A proline in a surface loop marks the binding site on translation initiation factor IF-1 from Alphaproteobacteria. A tyrosine and a leucine share its loop, and the neighbouring strands present further hydrophobic side chains. The designs here are variants of an 89-residue helical minibinder that covers this surface. All structures and changes in binding are the predictions of a computational model, and none has been measured.

Target sequence: MAKTEPIIVTGEVIKVLPKETKFKVKLSDSEHIITAYISGKIRMHHIKIIRGDKVDVEMTPYDLNMGRITHRHK

Starting binder sequence: MSAEQERLFREKLRKVLEEFGGFPNLAKTVDIIMNVLKLKPKNYQMVGRLVIRLHFKAIGEGMSEDEIVNVMAEEVKKLKARVDALDAQ

Modelled complex:
Amino acid sequence: MAKTEPIIVTGEVIKVLPKETKFKVKLSDSEHIITAYISGKIRMHHIKIIRGDKVDVEMTPYDLNMGRITHRHK
Amino acid sequence: MSAEQERLFREKLRKVLEEFGGFPNLAKTVDIIMNVLKLKPKNYQMVGRLVIRLHFKAIGEGMSEDEIVNVMAEEVKKLKARVDALDAQ
């Protein structure tokens, strides 16, 4: 019955990479910068992510250098 | 957190650090915290965020195993106090 849920951390987008599918995100708690990609949900709803946006990023215990943006805060 | 819980946590964490070459294992560390403190699933996100934050701090500052164990034990004590306060209302 072991189920690993992703850990959700907040961060701020500091750079939009080419093609606007990947981003550099500074994590709120650690000042660490990760690369994040947008979720299918974000893409399907045509949500634009720009520098300065606060976002939720999903992370897993297996790759802490890459995350998945699942939510943009207002 | 009782003195016995802290001693058990420190022992288990040190074994994980030795197994993984001095680096915390996120999943195992979260499990240790949840089990030793008998935390509930609703506390998982808080524990996960703590472990991620301390993982990056340890790497960024080049912390030794002893430093990692000491810092983690102190932060886990604070986390338990917060959980207890939330459970009280």
């Amino acid at each position: 019955m072991a189920k690993t849920e992703p850990i959700i951390v907040t961060g701020e987008v500091i750079k939009v990479l080419p093609k606007e599918t990947k981003f550099k995100v500074k994590l709120s708690d650690s000042e660490h910068i990760i690369t994040a990609y947008i979720s299918g949900k974000i893409r399907m709803h045509h949500i634009k992510i720009i520098r300065g946006d606060k976002v939720d990023v999903e992370m897993t215990p297996y790759d802490l250098n890459m995350g998945r943006i699942t939510h943009r805060h207002k | 957190m009782s003195a016995e819980q802290e001693r058990l946590f420190r022992e288990k964490l040190r074994k994980v650090l030795e197994e993984f070459g001095g680096f915390p294992n996120l999943a195992k560390t979260v499990d240790i915290i949840m089990n030793v403190l008998k935390l509930k699933p609703k506390n998982y996100q808080m524990v996960g965020r703590l472990v991620i934050r301390l993982h990056f701090k340890a790497i960024g500052e080049g912390m030794s195993e002893d430093e990692i164990v000491n810092v983690m034990a102190e932060e886990v004590k604070k986390l338990k106090a917060r959980v207890d306060a939330l459970d009280a209302q």

At the start, Leu26 and Ala27 in the binder's second helix rest on target Pro61. The third helix supplies the rest of the interface. Its Tyr44 and Gln45 hydrogen-bond to the target backbone, while Arg49, Ile52, Arg53, His55 and Phe56 lie against the target's strands and adjoining loops.

## L26Q

Replacing binder Leu26 with glutamine decreases predicted affinity relative to the starting design. The leucine lies against target Pro61 and Leu64, whereas the glutamine variant cannot be placed with confidence. A polar amide probably suits these two nonpolar side chains poorly. The starting design remains the running best.

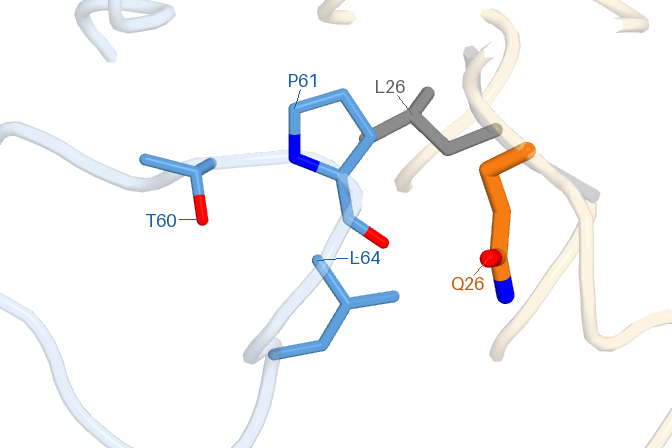
L26Q, with the old side chain in gray, the new one in orange and target Thr60, Pro61 and Leu64 in blue. The close-ups each come from a single predicted structure, whose polar contacts are dashed; the text follows the consensus of the predictions, so the two can differ.

## Q45F

With phenylalanine in place of Gln45 in the third helix, the binder is far less likely to bind, by the model. Glutamine hydrogen-bonds to the backbone of target Pro6 and Ile8, which a phenyl ring cannot do. Losing those bonds is the likely cause, although the variant's own pose is uncertain. Gln45 stays.

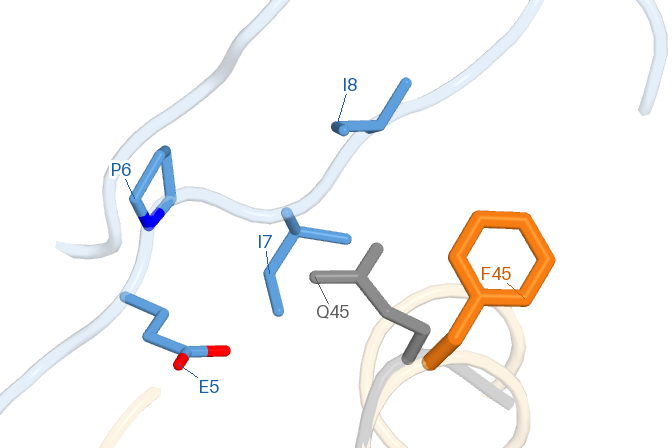
Q45F laid onto the earlier design's pose, beside target Glu5, Pro6, Ile7 and Ile8.

## R53T

Swapping binder Arg53, further along the same helix, for threonine sharply decreases predicted affinity. The arginine rests against Asp29 in a target loop, and no reliable arrangement emerges for the variant. Short, neutral threonine presumably lacks the reach and charge to complement the aspartate, so arginine is retained.

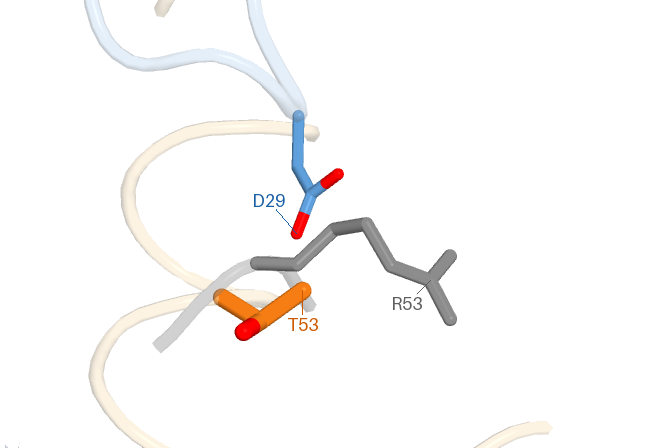
R53T beside target Asp29.

## L26P

Proline at binder position 26 increases predicted affinity, and this variant becomes the running best. Like leucine, it contacts target Pro61 and Leu64, but contacts also appear elsewhere: binder Ala27 reaches target Tyr62, and binder Ile52 reaches target Leu64. Proline is often well tolerated near the start of a helix, and its compact, rigid ring may let the binder settle closer to the target loop.

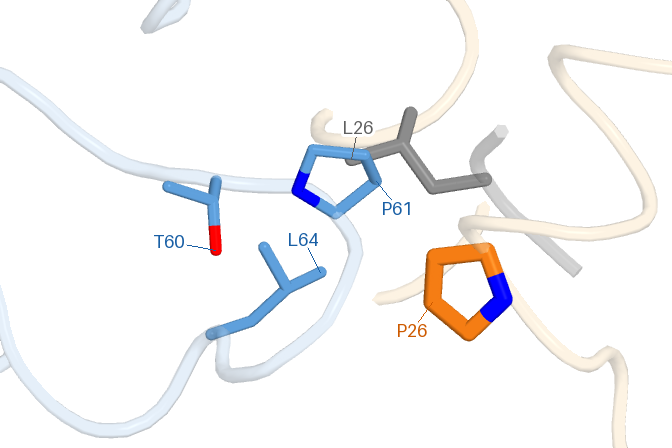
L26P with target Thr60, Pro61 and Leu64.

## R49Y

The variant with tyrosine for Arg49, in the binder's third helix, is less likely to bind, by the model. In the running best, arginine hydrogen-bonds to the backbone of target Ile8. Tyrosine instead leans on target Val9 and hydrogen-bonds to Asp29. These new contacts apparently do not make up for the long, charged side chain, and the swap is dropped.

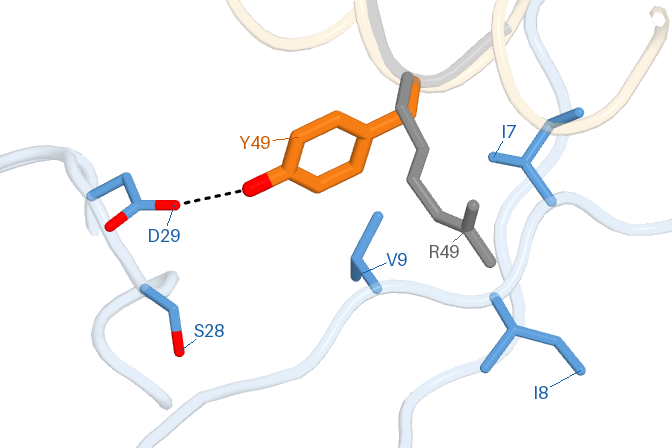
R49Y among target Ile7, Ile8, Val9, Ser28 and Asp29.

## I52W

Predicted affinity falls steeply when binder Ile52 becomes tryptophan. From the third helix, isoleucine fits against a hydrophobic patch formed by target Ile7, Met59 and Leu64. The variant has no dependable pose, but the large indole ring plausibly crowds this space. Ile52 is kept.

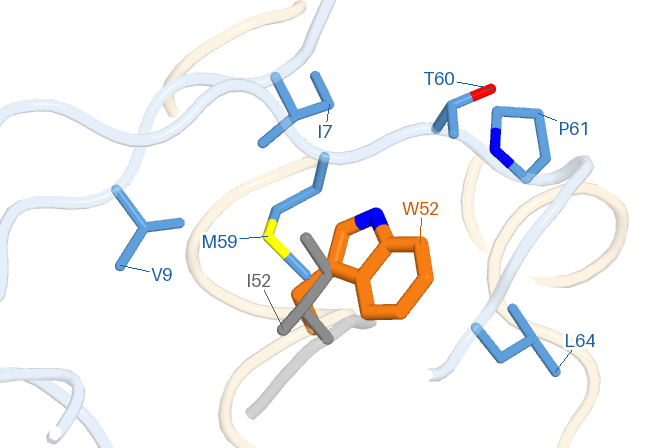
I52W with nearby target residues, including Ile7, Val9, Met59 and Leu64.

## F23K

Changing Phe23 to lysine, in the loop before the binder's second helix, increases predicted affinity. Neither side chain keeps a steady contact with the target, so the contacts do not explain the gain. One possibility is that a charged residue suits this loop better than an aromatic one. Lys23 joins Pro26 in the running best.

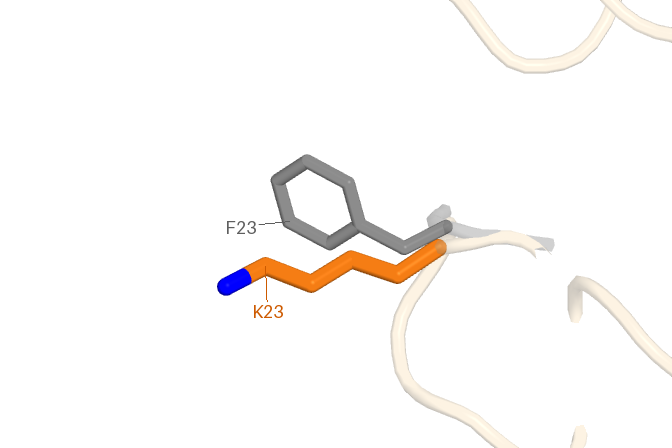
F23K, with no target residue close enough to be drawn.

## F20N

Asparagine in place of Phe20, in the binder's first helix, leaves predicted affinity about the same. Neither residue engages the target consistently, which fits the neutral result. The swap is not carried forward.

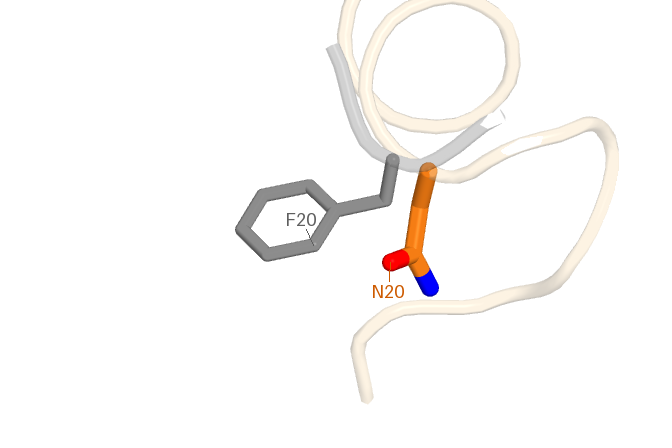
F20N, with no target residue near enough to appear.

## I52K

Putting lysine in place of binder Ile52 makes the variant far less likely to bind, by the model. Isoleucine sits against target Ile7, Met59 and Leu64, while the lysine variant finds no well-defined position. Burying a charge among these nonpolar side chains is probably costly. Taken with the tryptophan result, this suggests that the patch needs a hydrophobic partner of moderate size, and Ile52 remains.

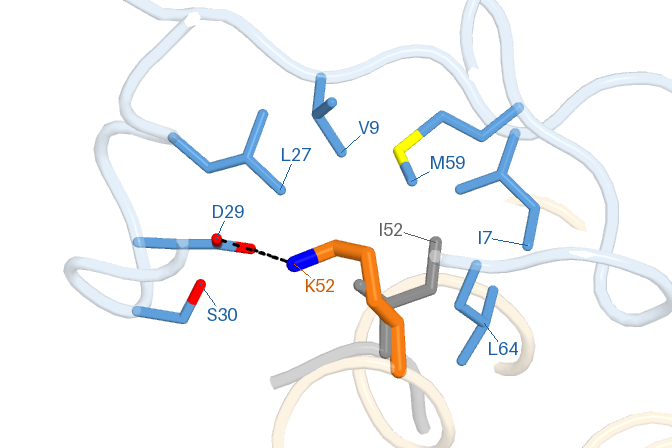
I52K amid target residues including Ile7, Val9, Leu27, Met59 and Leu64.

## R49K

Exchanging binder Arg49 for lysine decreases predicted affinity. Arginine hydrogen-bonds to the backbone of target Ile8 and lies against Val9, while lysine only grazes Ile7, Ile8 and Val9. A hydrogen bond between the backbones of binder Ala27 and target Pro61 also disappears. Positive charge alone seems insufficient here, perhaps because lysine lacks the reach and the several donors of the guanidinium group. Arginine stays.

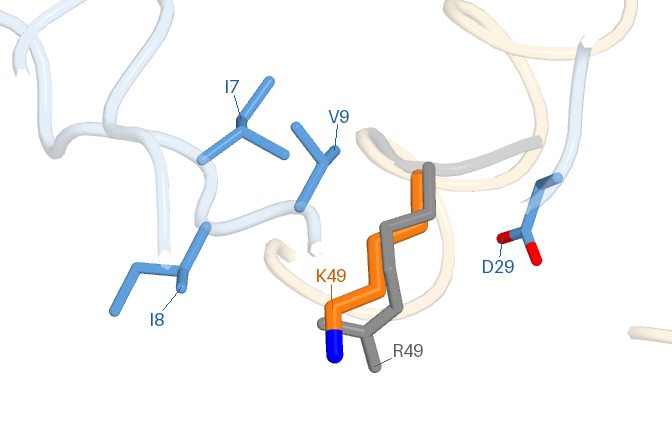
R49K near target Ile7, Ile8, Val9 and Asp29.

## F56Y

Tyrosine at position 56 of the third helix makes the binder less likely to bind, by the model. Phenylalanine nestles among target Leu27, His32, Ile34 and Leu64. Tyrosine keeps His32 and Leu64 and hydrogen-bonds to the Leu64 backbone, but gives up Leu27 and Ile34. The backbone bond between binder Ala27 and target Pro61 is lost too. Accommodating the hydroxyl may draw the ring away from its hydrophobic partners, and the swap is set aside.

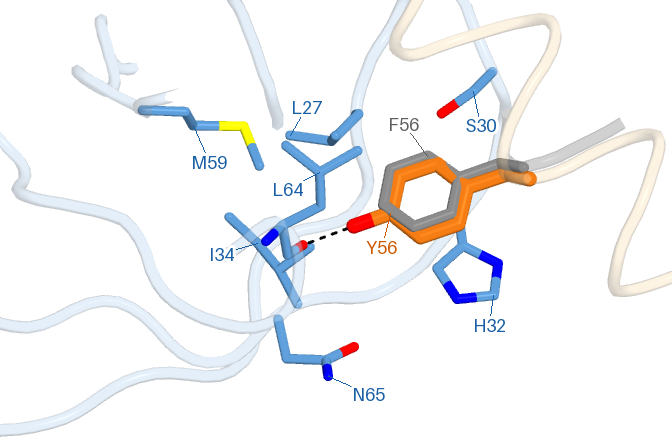
F56Y surrounded by target residues including Leu27, His32, Ile34 and Leu64.

## F56M

When methionine replaces binder Phe56, predicted affinity decreases. Methionine still touches target Leu27, His32 and Leu64, and its backbone hydrogen-bonds to His32. However, it misses Ile34, and binder Ala27 again loses its backbone bond to target Pro61. A flexible chain probably fills this space less well than a flat phenyl ring, so Phe56 remains.

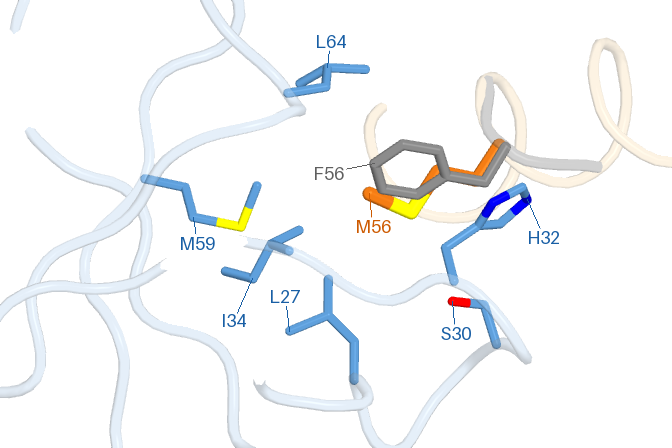
F56M with target Leu27, Ser30, His32, Ile34, Met59 and Leu64.

## V30I

With isoleucine for Val30 in the second helix, the binder is more likely to bind, by the model. Valine only brushes target Pro61, whereas isoleucine, one carbon larger, sits against it. The added nonpolar contact appears to outweigh the loss of the backbone bond between binder Ala27 and that proline. The running best now carries Lys23, Pro26 and Ile30.

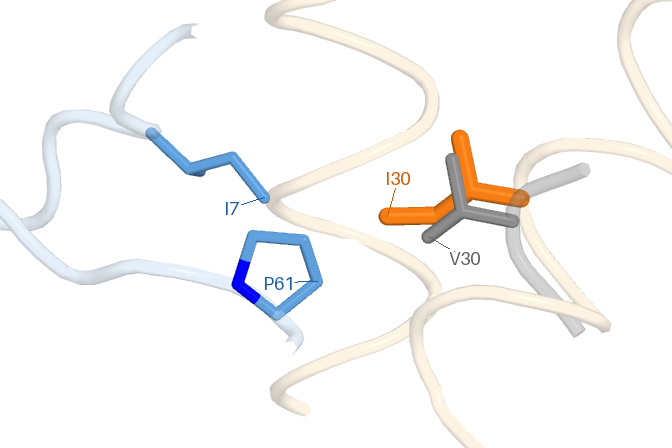
V30I beside target Ile7 and Pro61.

## P26L

Returning binder Pro26 to leucine greatly decreases predicted affinity. Both residues contact target Pro61 and Leu64, but with leucine present, binder Ile30 no longer rests on Pro61. This supports the inference that proline matters through how it positions the surrounding helix, and it is retained.

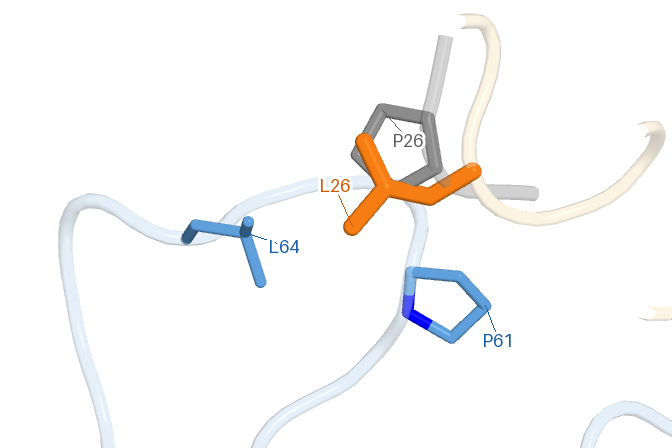
P26L next to target Pro61 and Leu64.

## I30A

Trimming binder Ile30 to alanine leaves a variant that is much less likely to bind, by the model. The contact with target Pro61 vanishes, and alanine finds no lasting partner. Binder Tyr44 also loses its hydrogen bond to the backbone of target Glu5, although binder Gln45 gains one to that residue. Together with the valine comparison, this suggests that position 30 needs enough nonpolar bulk to reach the target proline. Ile30 stays.

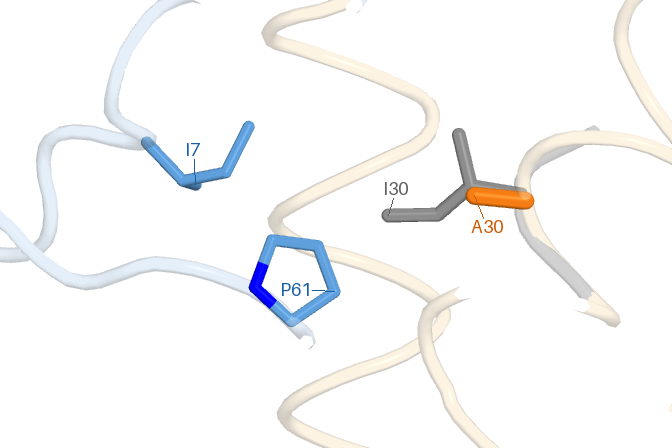
I30A with target Ile7 and Pro61.

## D31Q

Predicted affinity is essentially unchanged when Asp31, in the binder's second helix, becomes glutamine. Although they sit next to Ile30, neither side chain makes a persistent target contact, and the negative charge seems to matter little. The running best keeps aspartate.

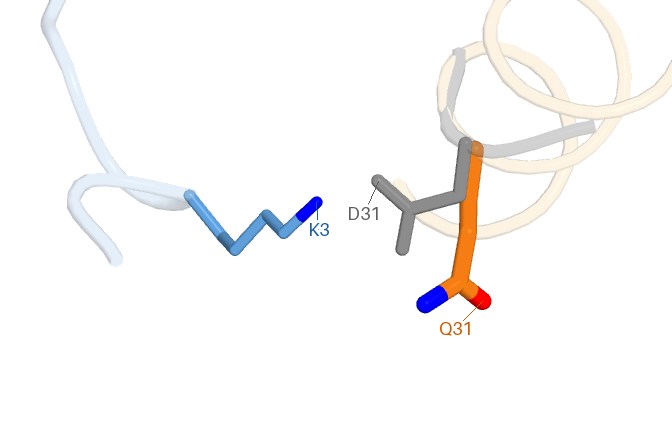
D31Q with target Lys3.

## R49G

Glycine in place of binder Arg49 causes a large decrease in predicted affinity. In the running best, arginine now only skims target Ile7, Ile8 and Val9. Glycine keeps a faint contact with Ile7, and binder Ile52 gains one with target Val9. These small shifts do not explain so large a loss. Glycine may destabilize the third helix, in addition to removing a charge and potential hydrogen bonds. The swap is not kept.

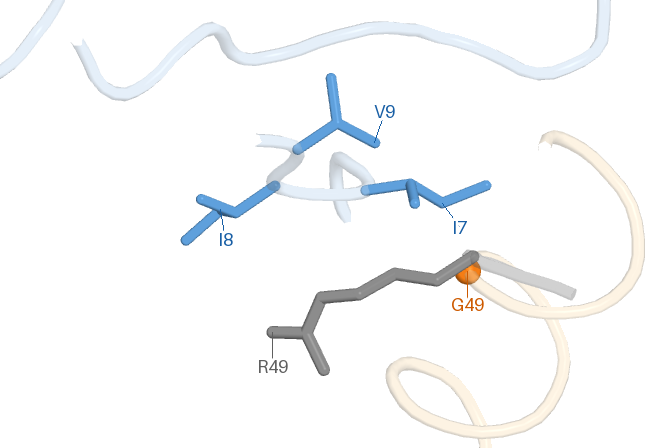
R49G alongside target Ile7, Ile8 and Val9.

## R53K

A binder with lysine for Arg53 is about as likely to bind as the running best, by the model. Both residues lie against target Asp29. Given the large loss with threonine, a long, positively charged side chain appears to be what counts here, and either basic residue serves. The running best is unchanged.

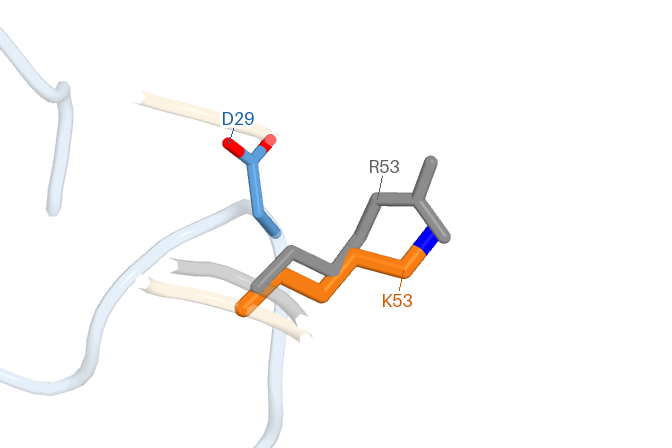
R53K next to target Asp29.

## A27V

Enlarging Ala27 to valine in the binder's second helix has no clear effect on predicted affinity. Valine touches target Pro61 and Tyr62 just as alanine does. There seems to be room for the extra bulk, but it reaches no new partner, and alanine is kept.

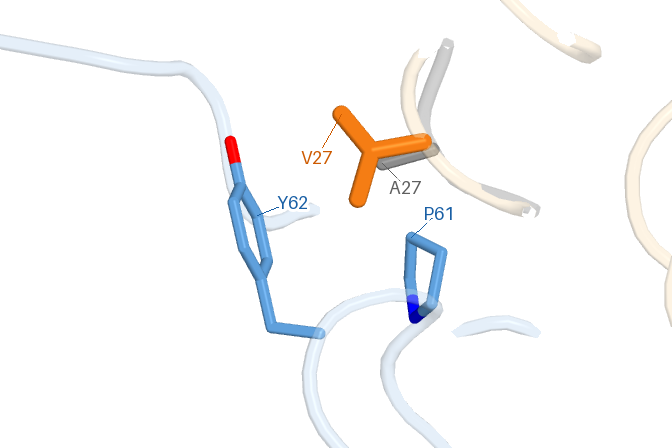
A27V against target Pro61 and Tyr62.

## The resulting design

The best design overall combines F23K, L26P and V30I. Its predicted affinity is far higher than that of the starting binder, and its interface is modelled with confidence.

Final binder sequence: MSAEQERLFREKLRKVLEEFGGKPNPAKTIDIIMNVLKLKPKNYQMVGRLVIRLHFKAIGEGMSEDEIVNVMAEEVKKLKARVDALDAQ

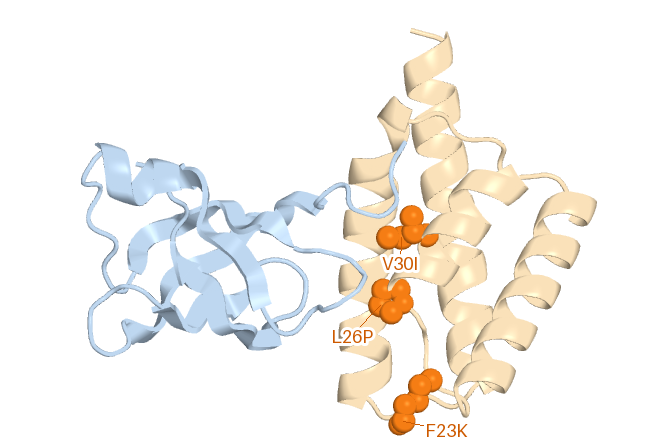
The whole final complex, with the target in pale blue, the binder in pale orange and the side chains that differ from the start as orange spheres.

Against this target, the predictions favor a close nonpolar fit around its Pro61. On the binder's second helix, that means proline at 26, alanine or valine at 27 and isoleucine at 30. On the third helix, they favor Ile52 against target Ile7, Met59 and Leu64, and Phe56 among target Leu27, Ser30, His32 and Leu64. Binder Tyr44 and His55 also contact the target, at Glu5 and Ile7 and at Leu64 respectively, though no variant tests them.

Around this hydrophobic core, the predictions favor binder Gln45 for hydrogen bonds to the target backbone, arginine at 49, and either arginine or lysine at 53, facing target Asp29. Away from the interface, they prefer lysine to phenylalanine at binder position 23. The binder swaps they argue against are leucine or glutamine at 26, a shorter side chain at 30, phenylalanine at 45, tyrosine, lysine or especially glycine at 49, a bulky or charged residue at 52, threonine at 53, and tyrosine or methionine at 56.